Engineer: The surface this nanobody covers is a mostly helical face of FlgN, a bacterial flagellar protein.

The target is: MKSVRGEFVRKLGCLRLELQHLEESLRTNNLSGIEDQSRSIQDLLLDLVKQQRKLTRAEQLSLRPRFASLREDALHSLEVARRILDDSLEAMLVLVKSVQETSGYGRDAQGTSIMVDRKA

The starting binder is: QVQLQESGGGLVQPGGSLRLSCAASGSTLGDDPVGWYRQPPGKQREWVATILGPNKIRYADSVKGRFAISRDNAKNTVYLQMNDLKPEDTAVYYCNAYVDLQFSWGQGTQVTVSS

Predicted complex (target, then binder):
């Protein structure tokens, strides 16, 4: 039977590595990988929250720097994922616009779009 | 606190096979996650494979189907079986483990695939 601390530390390591694998799957457009790894990350996060409550106060304090570092890594990985998705959406919008222009569809509706300033 | 030592590298012809070992000392690996990485000449280190637990393994696309990662807890060792080796597999291979609040790296083992 594994200790609560030992299992918590192991799952932190698993989470760290699954975030790295997700970045790779996003970069290589591996859709099955993205799905599998996202599900795994969600399960790990839920488990870690529950197991954190079972740690002693001393264990929580000793692990706090590792948890802060993992949070920083997770935020970085989410930023990378957001950028990849934004680039993909932009490419899709360019393609849709090109198809509309080629087909002759879309009267002056594009010219009536309200342009709001982008964030500075 | 955990010390990792890779071994099993060497010179091999294309199409050949090698088995790398990552032996741990100072602490028991158990089901702790272990990954293999490689650094090709003049390039940045890249991920190869990870064993996350008894039933969860991840591979980079470039090695999928050719490499197999496994674990022998009785020997406190993780393996990377490399089959159908290609010249682009030439690199220093490193293992990495997350044990006792620390990521630890081995010193690496050279794999050279050339005719």
């Amino acid at each position: 039977m594994k200790s609560v601390r030992g299992e918590f530390v192991r799952k932190l390591g698993c989470l760290r590595l699954e975030l790295q694998h997700l970045e790779e799957s996003l970069r290589t457009n591996n859709l099955s990988g993205i799905e599998d790894q996202s599900r795994s990350i969600q399960d790990l996060l839920l488990d870690l929250v529950k197991q954190q409550r079972k740690l002693t106060r001393a264990e929580q304090l000793s692990l706090r720097p590792r948890f802060a570092s993992l949070r920083e890594d997770a935020l970085h990985s989410l930023e990378v994922a957001r950028r990849i998705l934004d680039d993909s959406l932009e490419a899709m919008l360019v393609l849709v616009k090109s198809v509309q222009e080629t087909s002759g569809y879309g009267r002056d509706a594009q010219g009536t779009s309200i342009m709001v300033d982008r964030k500075a | 606190q955990v010390q990792l030592q890779e071994s099993g590298g060497g010179l091999v012809q294309p199409g050949g096979s090698l088995r790398l070992s990552c032996a741990a000392s100072g602490s028991t690996l158990g089901d702790d996650p272990v990954g293999w990485y490689r650094q090709p000449p003049g390039k940045q280190r890249e991920w190869v494979a990870t064993i996350l637990g008894p039933n969860k393994i991840r591979y980079a696309d470039s090695v999928k189907g050719r490499f197999a990662i496994s674990r022998d807890n009785a020997k406190n060792t993780v393996y990377l079986q490399m089959n159908d080796l290609k010249p682009e597999d030439t690199a220093v291979y490193y293992c990495n483990a997350y044990v006792d609040l620390q990521f630890s790296w081995g010193q690496g083992t050279q794999v050279t695939v050339s005719s």

How do they meet?

Analyst: Numbering each chain sequentially, binder P33 and L52 rest against target C14 and L17, while binder R58 forms a salt bridge with target E18. The framework hydrogen-bonds to target Q20 and H21, and CDR3 reaches target V9, R16 and R66. Every structure and outcome here is a prediction, with no binding measurements behind it.

Engineer: What happens with N55D/F103L, in CDR2 and CDR3?

Analyst: That mutant is predicted to be deleterious, so the start remains the working design. Binder position 55 has no stable contact as either residue. F103 lies against target R16, and the smaller leucine loses that contact. Binder K56 also loses its hydrogen bond to target S40. These losses may matter, but neither substitution can be blamed alone.

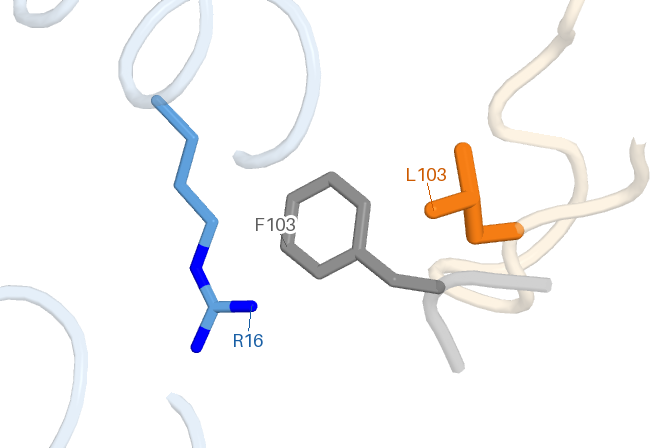
F103L beside target R16, with the old side chain in gray, the new one in orange and target residues in blue. In every panel, a dashed line is a polar contact in that particular model; the description keeps to bonds found in a majority of the models.

Engineer: And Y98D/F103S, both in CDR3?

Analyst: The pair is predicted to be beneficial and becomes the working design. Aspartate gives up tyrosine's packing against target V9, L12 and G13 and only grazes R16 and L17, while serine loses the contact with R16. Elsewhere, binder D100 gains a salt bridge to target R66, and binder L101 meets target L12. The loop may settle better overall despite the local losses.

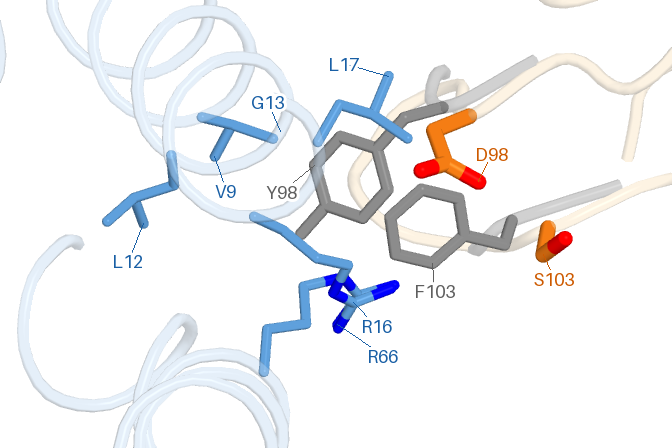
Y98D/F103S with target V9, L12, G13, R16, L17 and R66.

Engineer: What does D32N do in CDR1?

Analyst: It is predicted to be neutral and is not kept. Aspartate brushes target K2 and R10, and asparagine only R10. Such marginal contact probably makes the negative charge dispensable.

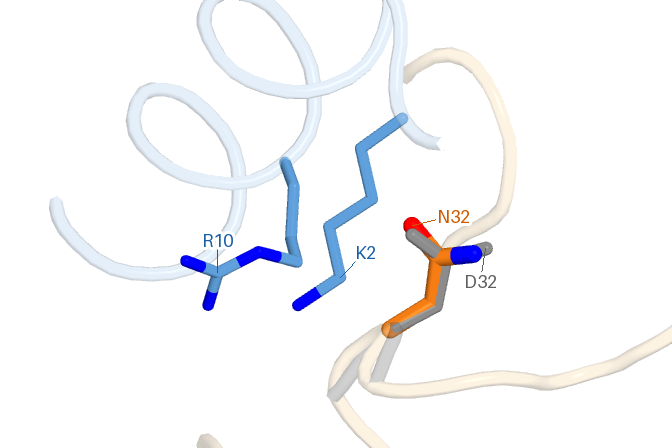
D32N near target K2 and R10.

Engineer: What about S103F, putting phenylalanine back?

Analyst: The prediction is beneficial, and it carries forward. Serine has no lasting contact, whereas the ring lies against target R16 and L17, plausibly covering their hydrocarbon portions. The working design now differs from the start only by Y98D, which points to that substitution as the source of the earlier gain.

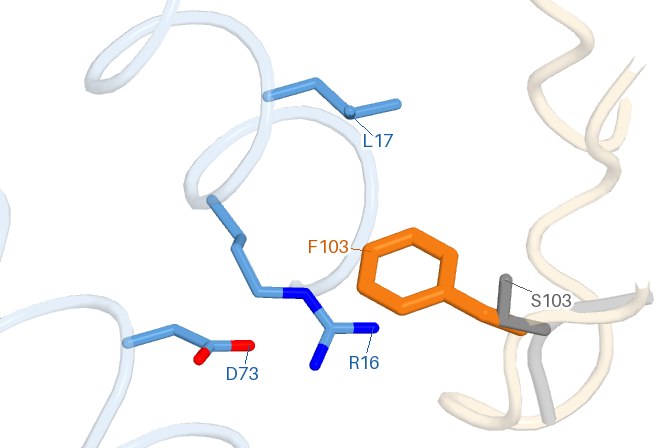
S103F with target R16, L17 and D73.

Engineer: How does D32N fare on this background?

Analyst: Again it is predicted to be neutral, and D32 stays. Either side chain merely skims target R10, consistent with a peripheral position.

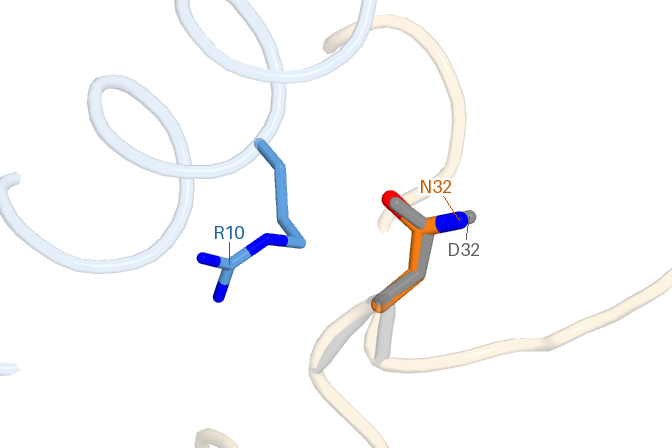
D32N beside target R10.

Engineer: And L52Y, in CDR2?

Analyst: This is predicted to be strongly deleterious. Leucine nestles among target C14, L17, E18 and H21, and with tyrosine the binder cannot be placed reliably. The larger ring may not fit against the helix, though there are no dependable new contacts to confirm that.

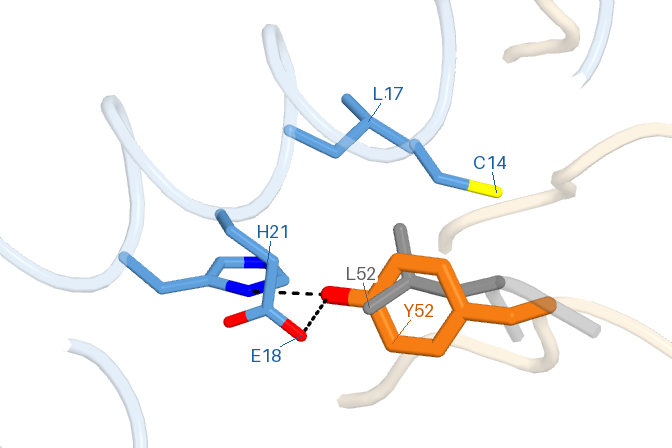
L52Y with target C14, L17, E18 and H21.

Engineer: What about R58K, also in CDR2?

Analyst: A large deleterious effect is predicted. Arginine pairs with target E18 and leans on H21 and Q37. Lysine still pairs with E18, adding a salt bridge to target D36 and a hydrogen bond to S40. However, binder T50 loses its hydrogen bond to target H21, and binder W47 leaves target E24. Positive charge alone seems insufficient, and arginine's broad, flat end may help seat the binder.

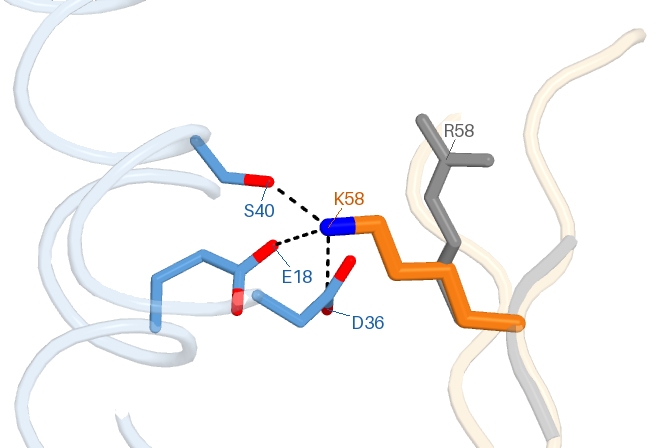
R58K with target E18, D36 and S40, the old binder superimposed on the new pose.

Engineer: And R58L at the same position?

Analyst: It too is predicted to be strongly deleterious, so R58 stays. Leucine cannot form a salt bridge, only grazes target E18, and loses the packing against H21 and Q37. Together with lysine, it suggests that this site needs both arginine's charge and its shape.

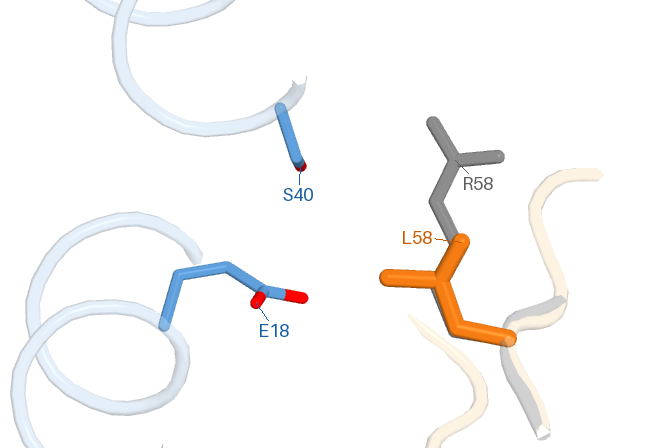
R58L with target E18 and S40, the old binder overlaid on the new pose.

Engineer: What comes of T28S/D100Y, in CDR1 and CDR3?

Analyst: The mutant is predicted to be highly deleterious. Binder position 28 makes no persistent contact either way. In the working design, D100 forms salt bridges with target R5 and R66, plus a backbone hydrogen bond to R66. Tyrosine exchanges these for packing against target V9. Lost charge pairing is the likely cause, although D100Y is not isolated.

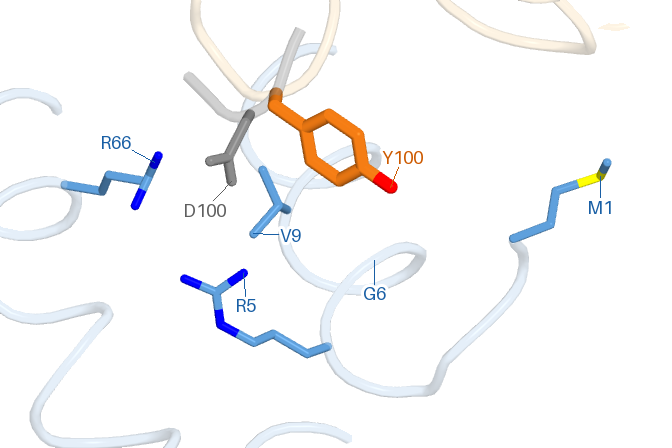
D100Y with target M1, R5, G6, V9 and R66.

Engineer: And D100Q/Q102Y, within CDR3?

Analyst: Here the prediction is also strongly deleterious. Glutamine at 100 keeps the backbone bond to target R66, hydrogen-bonds to R5 and touches V9, but cannot make salt bridges. Tyrosine at 102 loses that position's packing against R66. Either change could contribute, but both mutants lacking D100 suggest that an acid suits these arginines.

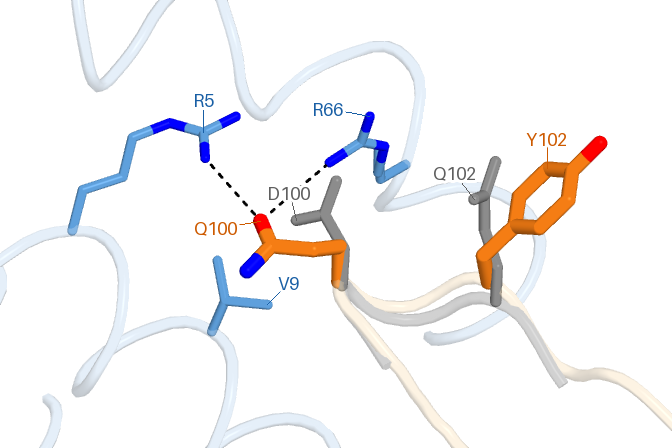
D100Q/Q102Y with target R5, V9 and R66.

Engineer: How about K56L/L101T, in CDR2 and CDR3?

Analyst: Together they are predicted to be severely deleterious. Leucine at 56 cannot make lysine's hydrogen bond to target S40 and only brushes E18 and S40. The smaller, more polar threonine at 101 keeps target V9 and R66 but loses L12. Binder D100 also loses its salt bridge to R66. With both loops affected, the cost cannot be assigned to one substitution.

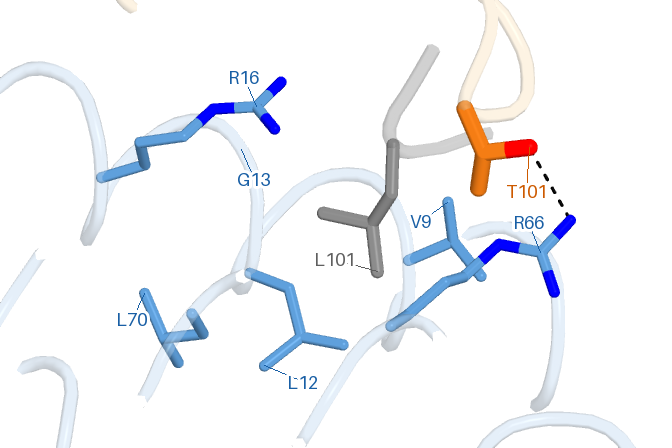
L101T with target V9, L12, G13, R16, R66 and L70.

Engineer: What does F103I do?

Analyst: It is predicted to be neutral, and phenylalanine stays. The ring's packing against target R16 and L17 shrinks to a light touch on R16, so an aromatic side chain appears optional here.

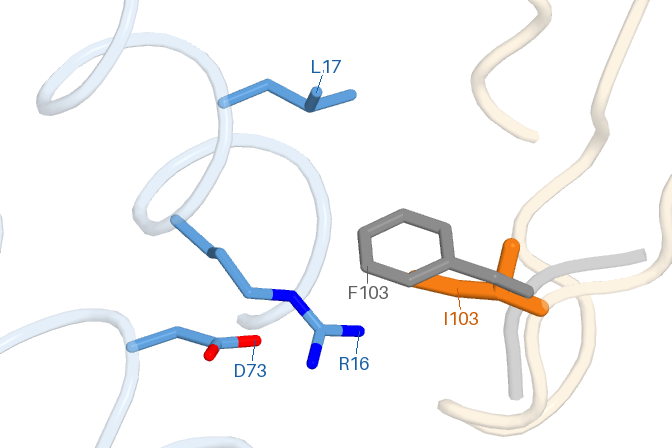
F103I with target R16, L17 and D73.

Engineer: And F103V?

Analyst: Neutral is the prediction again, leaving the working design unchanged. Valine, like isoleucine, just reaches target R16. A nonpolar side chain with some contact there may suffice. Serine lacks that contact, as does leucine in the earlier double mutant.

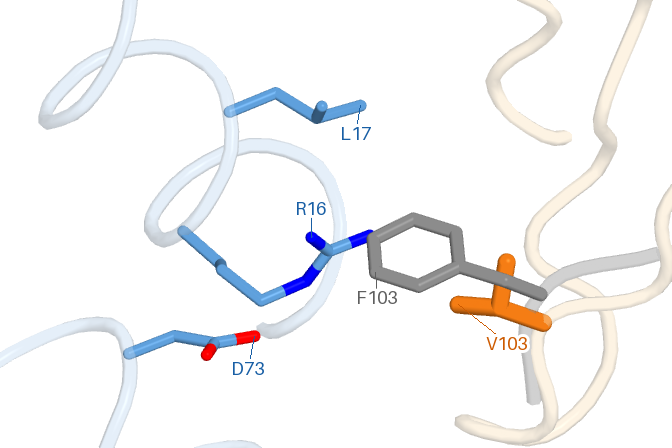
F103V with target R16, L17 and D73.

Engineer: What about D32N/D98F, in CDR1 and CDR3?

Analyst: This mutant is predicted to be beneficial, and both substitutions enter the working design. Binder position 32 still only skims target R10. D98, which by now has a salt bridge to target R16, gives way to a ring lying on target V9 and G13. Binder P33 gains target G13 and binder L101 gains target L63, though some packing against target R10, H21 and E24 is lost.

Since D32N alone is predicted to be neutral, D98F probably supplies the gain. Glycine leaves an open patch on a helix that a ring can cover. The starting tyrosine covers it too, yet fares worse than aspartate, so its hydroxyl may be unwelcome. The contacts do not settle why.

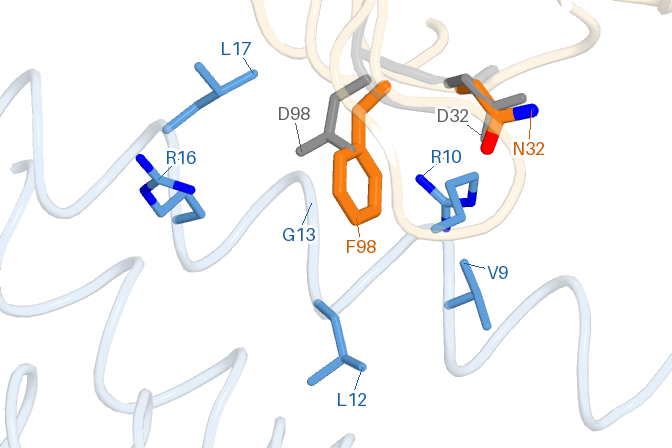
D32N/D98F with target V9, R10, L12, G13, R16 and L17.

Engineer: And L101V, in CDR3?

Analyst: It is predicted to be deleterious and is dropped. Leucine contacts target V9, L63 and R66, with a backbone hydrogen bond to R66. Valine keeps the packing against V9 and R66 but loses L63 and the hydrogen bond. Like threonine, it is shorter and branches close to the backbone, so leucine's reach may be what counts.

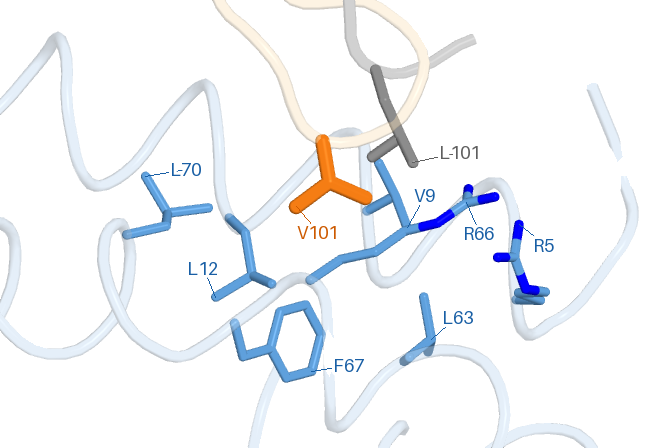
L101V with target R5, V9, L12, L63, R66, F67 and L70.

Engineer: How does K56F fare, in CDR2?

Analyst: A strongly deleterious effect is predicted. Lysine hydrogen-bonds to target S40, while the mutant has no trustworthy bound arrangement to inspect. Neither phenylalanine nor the earlier leucine can supply that side-chain bond, suggesting a preference for a flexible polar residue.

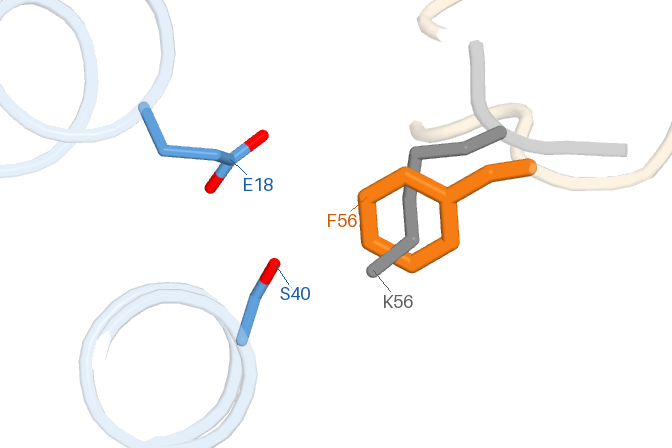
K56F near target E18 and S40.

Engineer: And L52R/R58T, in the same loop?

Analyst: The combination is predicted to be highly deleterious, and its placement is too uncertain to give new contacts. It removes leucine's packing against target C14, L17 and E18, along with arginine's salt bridge to E18 and contact with H21. A long charged residue may fit poorly at 52, and threonine is short and uncharged, but their effects cannot be separated.

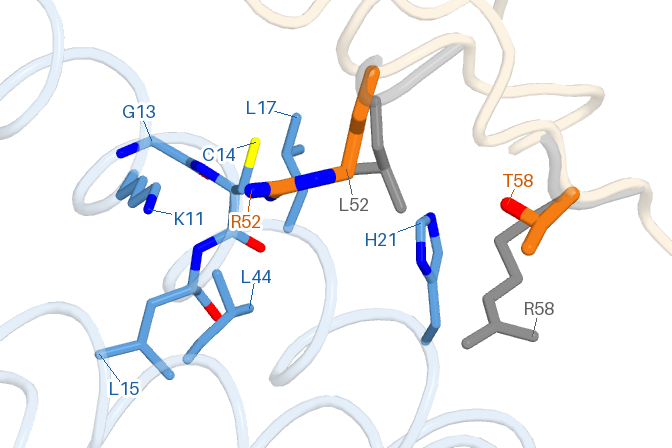
L52R/R58T overlaid on the earlier design's pose, with target residues including G13, C14, L17 and H21.

Engineer: Which design is best overall?

Analyst: It is the one carrying D32N/Y98F relative to the start. Together these changes are predicted to be strongly beneficial, and the interface is modelled with confidence.

Its sequence is: QVQLQESGGGLVQPGGSLRLSCAASGSTLGDNPVGWYRQPPGKQREWVATILGPNKIRYADSVKGRFAISRDNAKNTVYLQMNDLKPEDTAVYYCNAFVDLQFSWGQGTQVTVSS

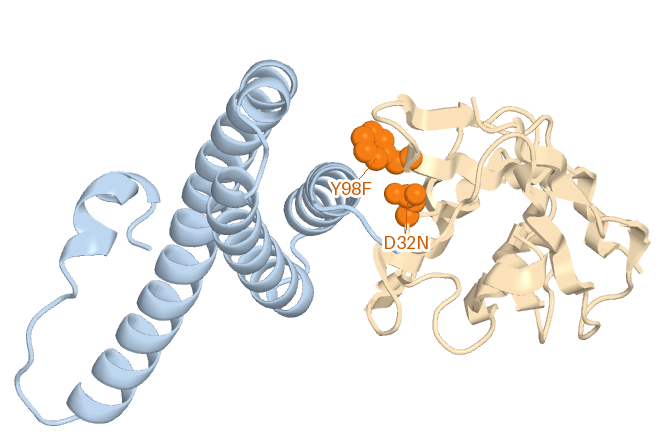
The whole final complex, with the target in pale blue, the binder in pale orange and the side chains that differ from the start as orange spheres.

Engineer: What does this target want from a binder?

Analyst: The predictions favor nonpolar packing along the helical face, flanked by specific polar partners. In CDR2, that means leucine at 52 against target C14 and L17, lysine at 56 for target S40, and arginine at 58 for target E18 and H21. Binder P33, Y37, W47 and T50 also line the interface, but no substitution tests them.

In CDR3, they favor phenylalanine at 98 over target V9 and G13, aspartate at 100 near target R5 and R66, and leucine at 101 reaching target V9 and L63. Binder position 103 accepts phenylalanine, isoleucine or valine beside target R16, and CDR1 position 32 takes aspartate or asparagine.

They argue against larger residues at binder position 52, nonpolar ones at 56, loss of the acid at 100, shorter side chains at 101 and serine at 103, though some of that evidence comes from paired substitutions. They also disfavor replacing R58, even with lysine, which keeps its charge.